# Reshaping a nanobody against a bacterial NusB/RsmB/TIM44 domain-containing protein

Here was our target: MKDFRAISFESIFNSDINFEHTEVVKNKLEDNQLLRCNQLLENTKLNNERIINSIETYSNNWSYARIGKVEKCTLILGISELIMNLTPKKVVISEWVKLTDKHSSQSGAKFVNGILNAVSNEIE

And here was our starting nanobody: QLQLVESGGGLVQAGGSMRLSCAASRNIENQIMGWHRQAPGKQRELVAKIFNDNTDYADSVKGRFTISRDNTKNTVYLQMNSLKVEDTAVYYCAAWLPVLLMTYWGQGTQVTVSS

Predicted complex (target, then binder):
């Protein structure tokens, strides 16, 4: 069974990072993982502008255009989960870095790790 | 809060060198840090910034100024070489927090370059 991070990643990756749908389907969320997925996606939508701005700033504006789609998705969702502050920050970072390594590369994972750590320092 | 205290400013002859220091009250690892300056009657301008291995400089100081940091001392440095009279300004240390939409500033240190 996929966890909520994998489901959220697939959702925004397949939509080309398009958050047109606003409705959260609560009555289909008897599974705790689907509930967490919907919470993460909704928070991502609500905070989309500041999430993207932080990625651009920490990656230097020119680097953002060259960030791979996997890394964009995991950064967006990872920053969103850090903002929610419901899971220990080390766990959040580790899980999104693992997912980046799985779907992209070790260098992509190191890049995501650096940015997620920088973001986490702001929130504490 | 994050507090920033600059030091190292003073009077220097044109062509000389000077090193500014900025002590931070907390760990600056993975923090975007920078130096700005403001000459009398002019707007404050970015001089240099540093984040991890990435540095960036204003065109007017490239090749002459070097930003660096020592995370073990929570300190950012600005090495200024080949100083010119037009480098005369109050130099401010800054930390930028893009997720919180905040910038922290030091109180500044005067650099005066005499001809």
């Amino acid at each position: 069974m996929k966890d909520f991070r994998a489901i959220s990643f697939e959702s925004i990756f397949n939509s080309d990072i398009n958050f047109e749908h606003t409705e959260v389907v609560k009555n289909k969320l008897e599974d705790n993982q689907l509930l967490r997925c919907n919470q993460l996606l909704e928070n991502t939508k609500l905070n989309n502008e500041r999430i993207i701005n932080s990625i651009e700033t920490y990656s230097n504006n020119w680097s953002y255009a060259r960030i791979g789609k996997v890394e964009k998705c995991t950064l967006i969702l990872g920053i969103s989960e850090l903002i929610m502050n419901l899971t220990p920050k080390k766990v959040v970072i580790s899980e999104w870095v693992k997912l980046t390594d799985k779907h992209s590369s070790q260098s992509g994972a190191k890049f995501v790790n650096g940015i997620l750590n920088a973001v986490s320092n702001e929130i504490e | 809060q994050l507090q920033l205290v600059e030091s190292g400013g003073g009077l220097v002859q044109a062509g000389g060198s000077m090193r500014l220091s900025c002590a931070a009250s907390r760990n600056i690892e993975n923090q975007i840090m920078g130096w700005h300056r403001q000459a009398p009657g002019k707007q404050r301008e970015l001089v240099a910034k540093i984040f991890n291995d990435n540095t960036d400089y204003a065109d007017s100081v490239k090749g002459r100024f070097t930003i660096s940091r020592d995370n073990t001392k929570n300190t950012v440095y600005l090495q200024m070489n080949s100083l010119k009279v037009e480098d005369t300004a109050v130099y401010y240390c800054a930390a930028w927090l893009p997720v919180l939409l905040m910038t922290y500033w030091g109180q500044g240190t005067q650099v005066t370059v005499s001809s």

The site was mostly helical, spanning target residues E49 to N60 and N113 to I123, along with I79 and I83. Numbering ran sequentially along each chain, with no antibody scheme. Structures and effects alike were computed rather than measured, each effect resting on a model's assessment of the interface.

## Step 1: I32L/L100P

We began with I32L in CDR1 and L100P in CDR3, in a binder with no reliable placement on the target. Introducing the pair decreased predicted affinity, so the starting design remained the current lead. The variant had no reliable placement either, leaving no contacts to explain the drop.

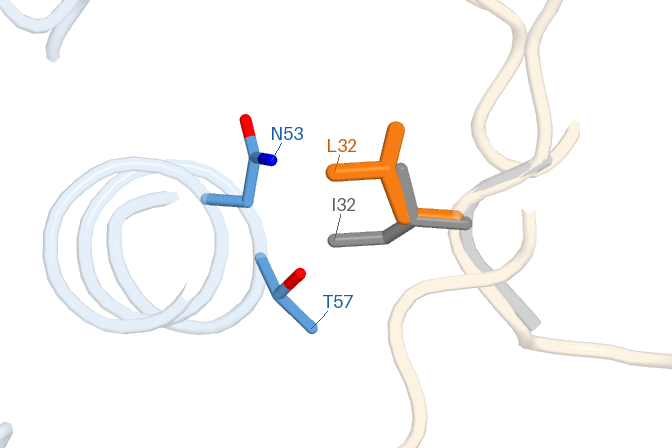
I32L near target N53 and T57, with the old binder laid onto the new pose, the old side chain gray, the new one orange and target residues blue. The close-ups each come from a single predicted structure, whose polar contacts are dashed; the text counts only contacts that most of the models share.

## Step 2: L97F/L101Y

Next, two CDR3 leucines with no established contacts became aromatic. The L97F/L101Y variant showed far better predicted binding and became the current lead. Now F97 rested against target E122, and Y101 against target R50 and N53. The broad rings probably helped seat the loop across both stretches of the site, though neither mutation was tested alone.

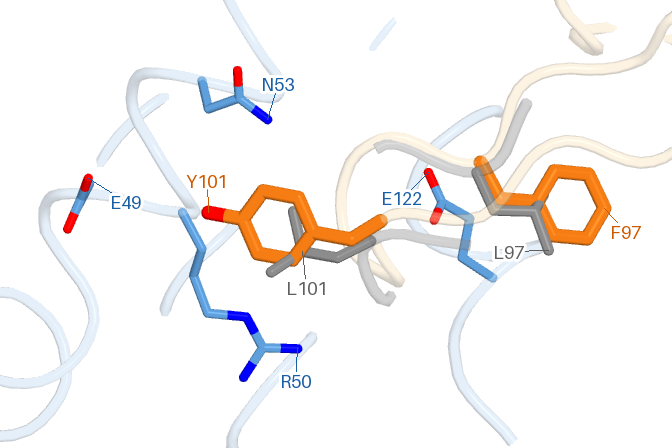
L97F/L101Y with target E49, R50, N53 and E122.

## Step 3: P98Y/L100T

In CDR3, P98 lay against target S54, T57 and Y58, its backbone hydrogen-bonded to N53. L100 touched target E122 and bonded to it through the backbone. Engineered into the current lead, P98Y/L100T greatly loosened modelled binding and was dropped. The binder lost its defined placement. Perhaps proline's rigidity had shaped the loop, but the two effects could not be separated.

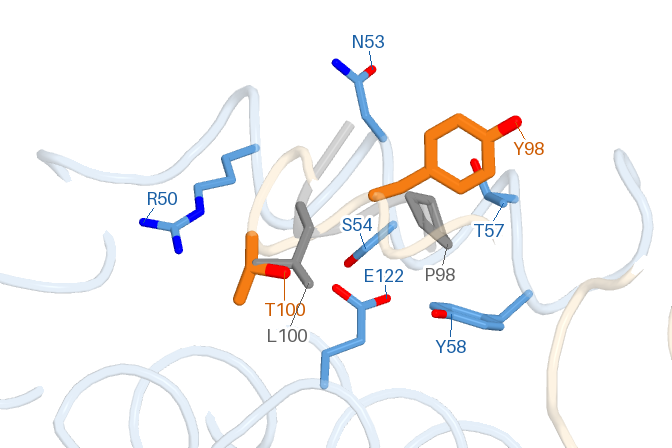
P98Y/L100T with target N53, S54, T57, Y58 and E122.

## Step 4: R26E

R26, in CDR1, only grazed target N121. Introducing the charge reversal R26E decreased predicted affinity, so arginine stayed. The glutamate found no stable partner. Binder V99 gained a backbone hydrogen bond to target R50, while binder N30 lost touch with target N117, suggesting that CDR1 had shifted unfavorably.

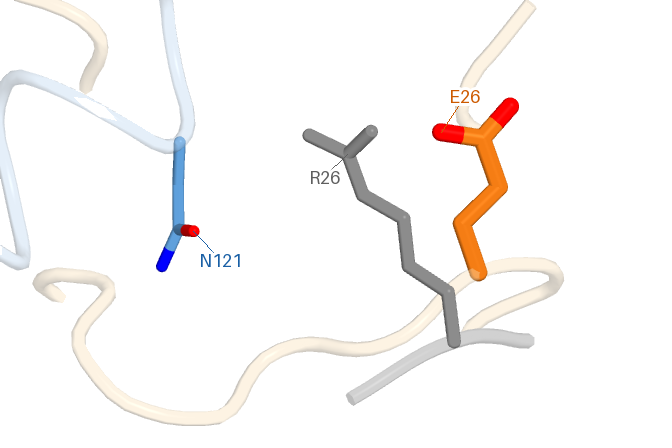
R26E with target N121.

## Step 5: V99Q

In CDR3, V99 sat against target V119 and E122, with a backbone hydrogen bond to the latter. The V99Q variant showed far poorer predicted binding and was set aside. It could not be placed reliably, plausibly because a polar amide suited this partly greasy surface badly.

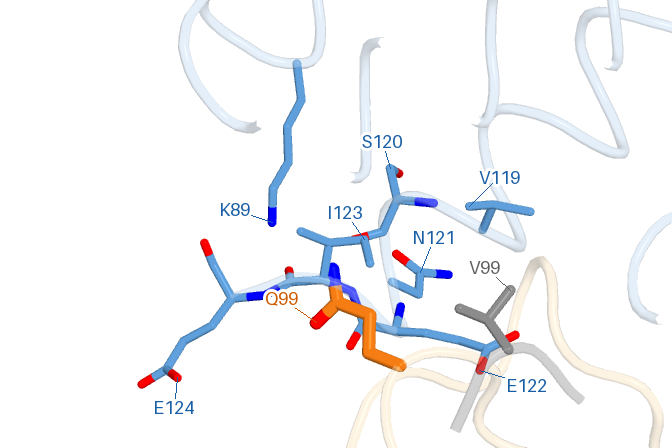
V99Q laid onto the earlier pose, near target V119, E122 and I123.

## Step 6: N30S

N30, in CDR1, leaned on target N117 and A118. In the current lead, N30S sharply loosened modelled binding and was discarded. Serine reached only A118, and binder E29 lost its backbone hydrogen bond to target N121. The shorter side chain probably gave CDR1 too little support on this helix.

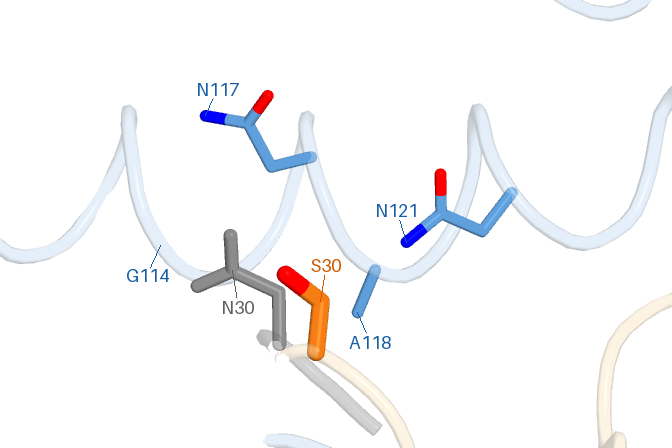
N30S with target G114, N117, A118 and N121.

## Step 7: V99L

We returned to V99, the CDR3 residue against target V119 and E122. Introducing V99L increased predicted affinity, and the mutation was kept. Leucine contacted target R50, I83, E122 and I123, with backbone hydrogen bonds to S54 and E122. Its extra carbon apparently brought a nonpolar surface within reach of both isoleucines.

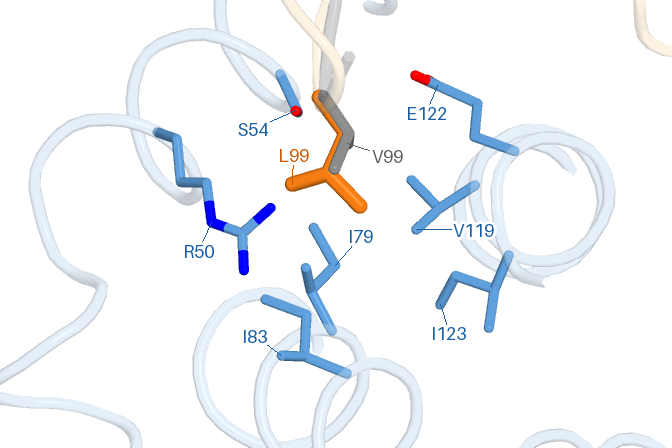
V99L with target R50, S54, I83, V119, E122 and I123.

## Step 8: L99N

That leucine, nestled among target R50, I83, E122 and I123, then became a similarly sized amide. The L99N variant showed far poorer predicted binding, so leucine stayed. Asparagine hydrogen-bonded to target R50 and S54 but lost both isoleucines. Polar bonds seemingly could not replace hydrophobic packing here.

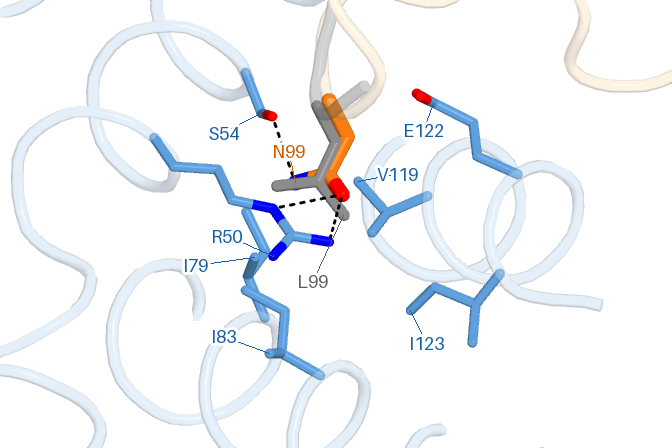
L99N with target R50, S54, I83, E122 and I123.

## Step 9: N30Y

Back in CDR1, N30 still touched target N117 and A118. Engineered into the current lead, N30Y tightened modelled binding and was carried forward. Tyrosine kept both contacts and added target G114, where the lack of a side chain likely left room for a ring. CDR2 also gained contacts: binder F51 met target I115, and binder D53 formed a salt bridge with target K110.

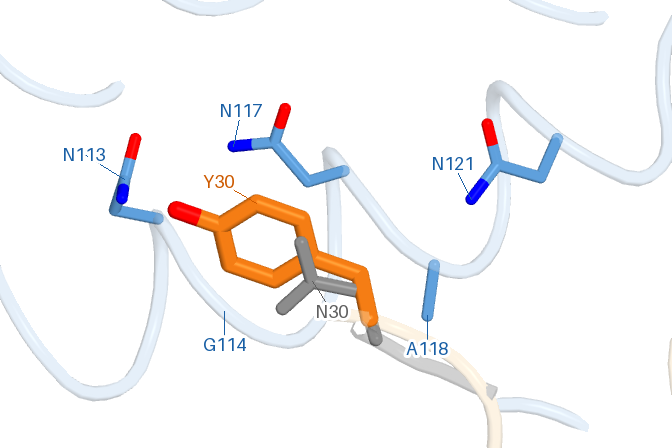
N30Y with target G114, N117 and A118.

## Step 10: K49H

K49, in CDR2, just brushed target N60. Introducing K49H decreased predicted affinity, and lysine was retained. Histidine made no lasting contact, and three binder residues lost target partners: F51 lost I115, D53 lost K110, and L99 lost I123. The lysine may have helped position the binding surface indirectly.

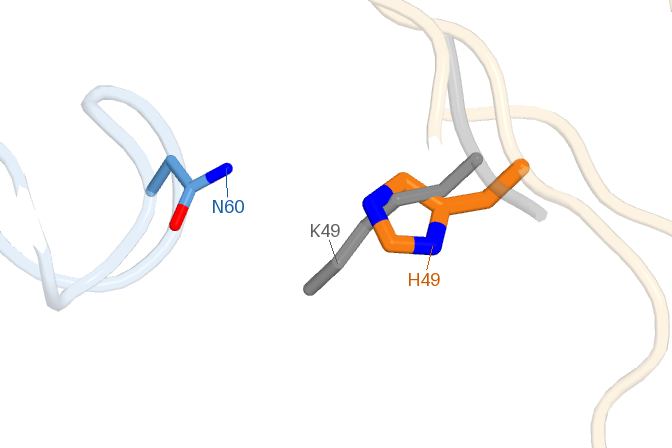
K49H with target N60.

## Step 11: L100N

In CDR3, L100 touched target E122 and held it with a backbone hydrogen bond. The L100N variant showed essentially unchanged predicted binding and was not adopted. Asparagine kept that bond and replaced the packing with further hydrogen bonds to E122, apparently an even trade.

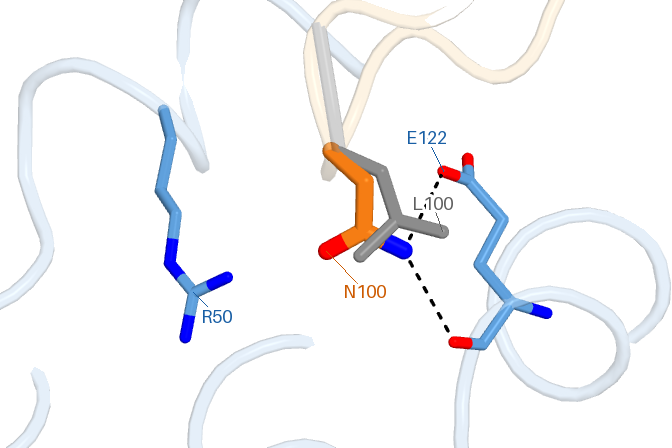
L100N with target R50 and E122.

## Step 12: F51I/L99Q

F51, in CDR2, covered target Y58, I115 and A118, while L99, in CDR3, met target R50, I83, E122 and I123. Together, F51I/L99Q greatly loosened modelled binding, and neither was kept. No dependable pose remained. Earlier polar replacements at position 99 made glutamine a likely contributor, but the cost of removing the ring stayed unknown.

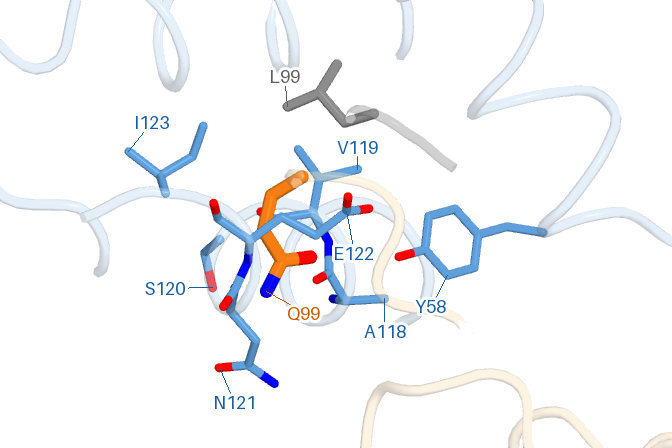
L99Q laid onto the earlier pose, near target V119, E122 and I123.

## Step 13: I32S

I32, in CDR1, rested on target Y58. Introducing I32S left predicted affinity about the same, and the current lead stood. The small, polar serine still touched Y58, suggesting that isoleucine's extra bulk had contributed little.

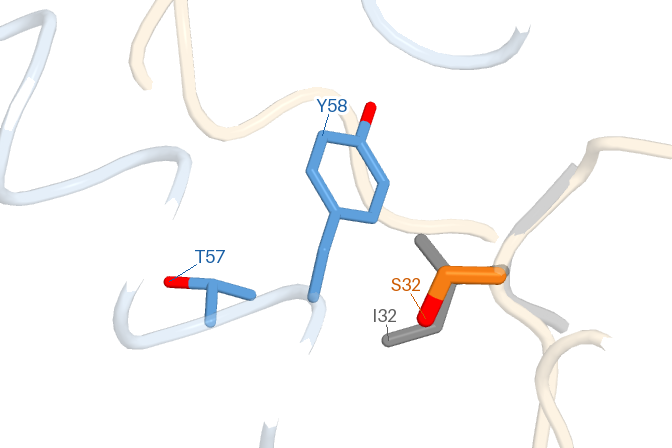
I32S with target T57 and Y58.

## Step 14: K49L

We revisited K49 in CDR2, with its glancing contact to target N60. The K49L variant showed far poorer predicted binding and was dropped. Leucine had no consistent partner, and the same contacts with target I115, K110 and I123 vanished as with histidine. Both results suggested a supporting role for lysine's length or charge, though the contacts did not explain why leucine cost more.

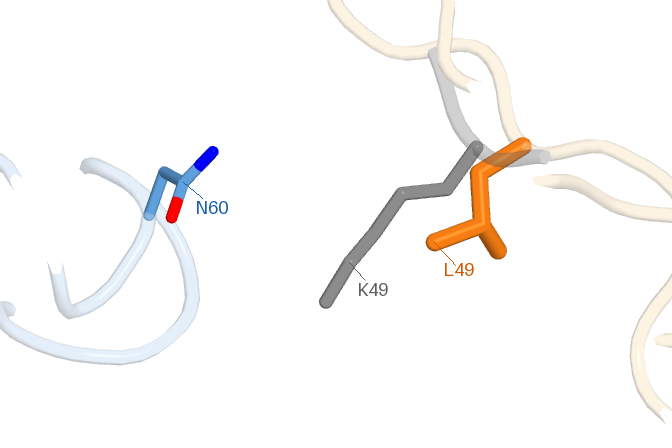
K49L with target N60.

## Step 15: L100R

L100, in CDR3, lay against the acidic target residue E122. Engineered into the current lead, the positively charged L100R roughly preserved modelled binding, and leucine stayed. Arginine kept the backbone hydrogen bond and added one to E122's backbone, but formed no salt bridge. As with asparagine, the binder's main chain seemed to matter most here.

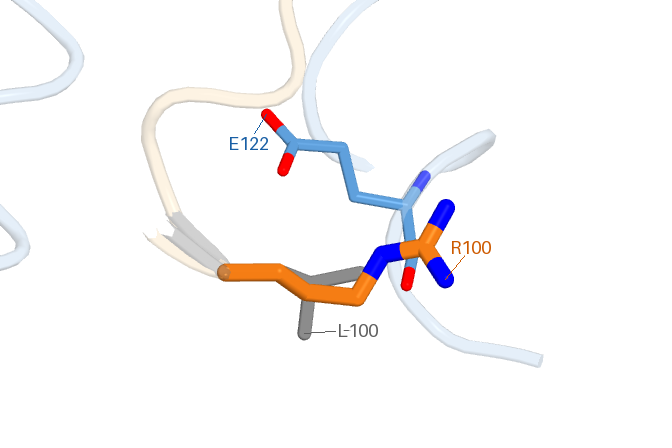
L100R with target E122.

## Step 16: Y30M/F97I

Y30, in CDR1, lay along target G114, N117 and A118, and F97, in CDR3, against target E122. Introducing Y30M/F97I sharply decreased predicted affinity, so both rings were retained. The variant had no trustworthy placement. Losing flat packing surfaces may have unseated it, but neither mutation could be blamed individually.

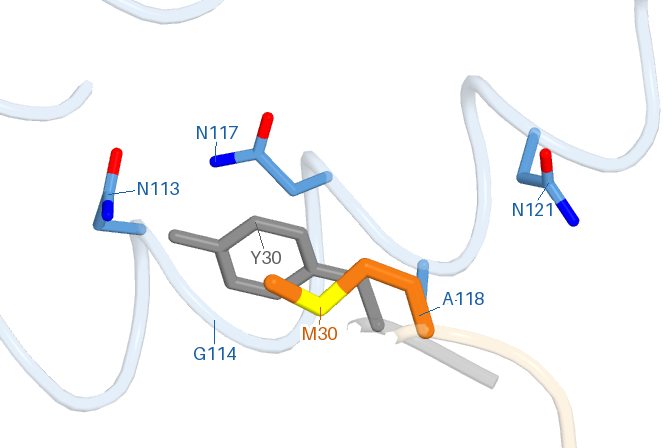
Y30M with target G114, N117 and A118.

## Step 17: I32L

I32, still on target Y58, again became leucine, this time as a lone CDR1 mutation. The I32L variant showed better predicted binding and became the current lead. Leucine kept Y58 and added target T57, probably because it branches farther from the backbone. In step 1 it had come with L100P, in a binder with no settled pose, and either circumstance could have hidden its value.

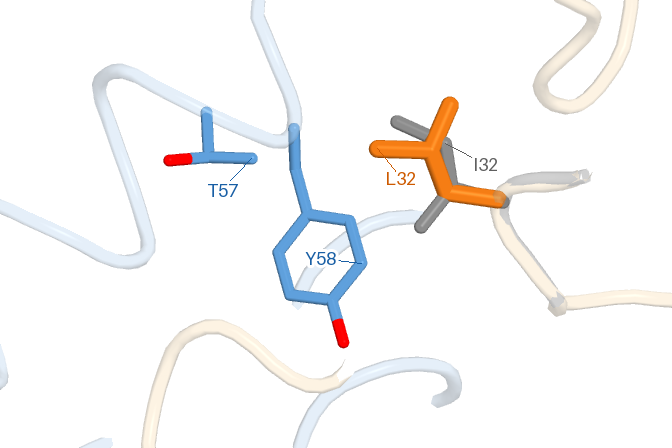
I32L with target T57 and Y58.

## What this target wanted

The best design carried N30Y/I32L/L97F/V99L/L101Y. It had a confidently modelled interface and was predicted to bind far better than the start.

Its sequence was: QLQLVESGGGLVQAGGSMRLSCAASRNIEYQLMGWHRQAPGKQRELVAKIFNDNTDYADSVKGRFTISRDNTKNTVYLQMNSLKVEDTAVYYCAAWFPLLYMTYWGQGTQVTVSS

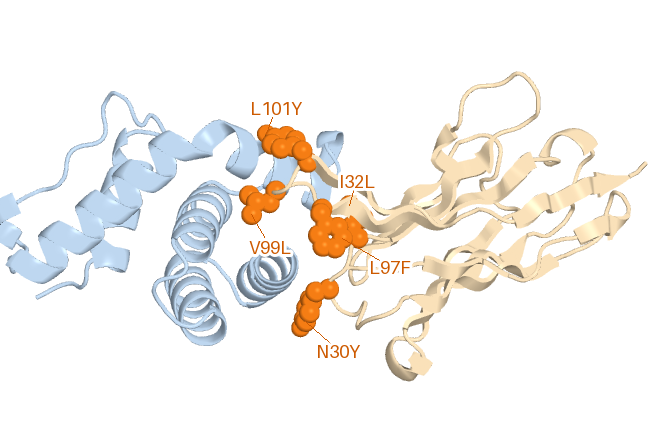
The whole final complex, with the target pale blue, the binder pale orange and side chains that differ from the start as orange spheres.

In CDR3, the predictions favored leucine at 99 to reach target I83 and I123, flanked by aromatics at 97 and 101 against target E122, R50 and N53. Binder P98 lay along target S54, T57 and Y58. Position 100 accepted leucine, asparagine or arginine, each keeping the backbone bond to target E122.

In CDR1, they favored tyrosine at 30 over target G114, N117 and A118, and leucine at 32 against target T57 and Y58. In CDR2, the favored design used F51 to bridge target Y58, G114, I115 and A118, and D56 to hydrogen-bond to target N60, though neither was probed alone.

The predictions argued against polar amides at binder position 99, shrinking position 30, reversing the charge at 26, or replacing K49, even though those last two residues hardly met the target.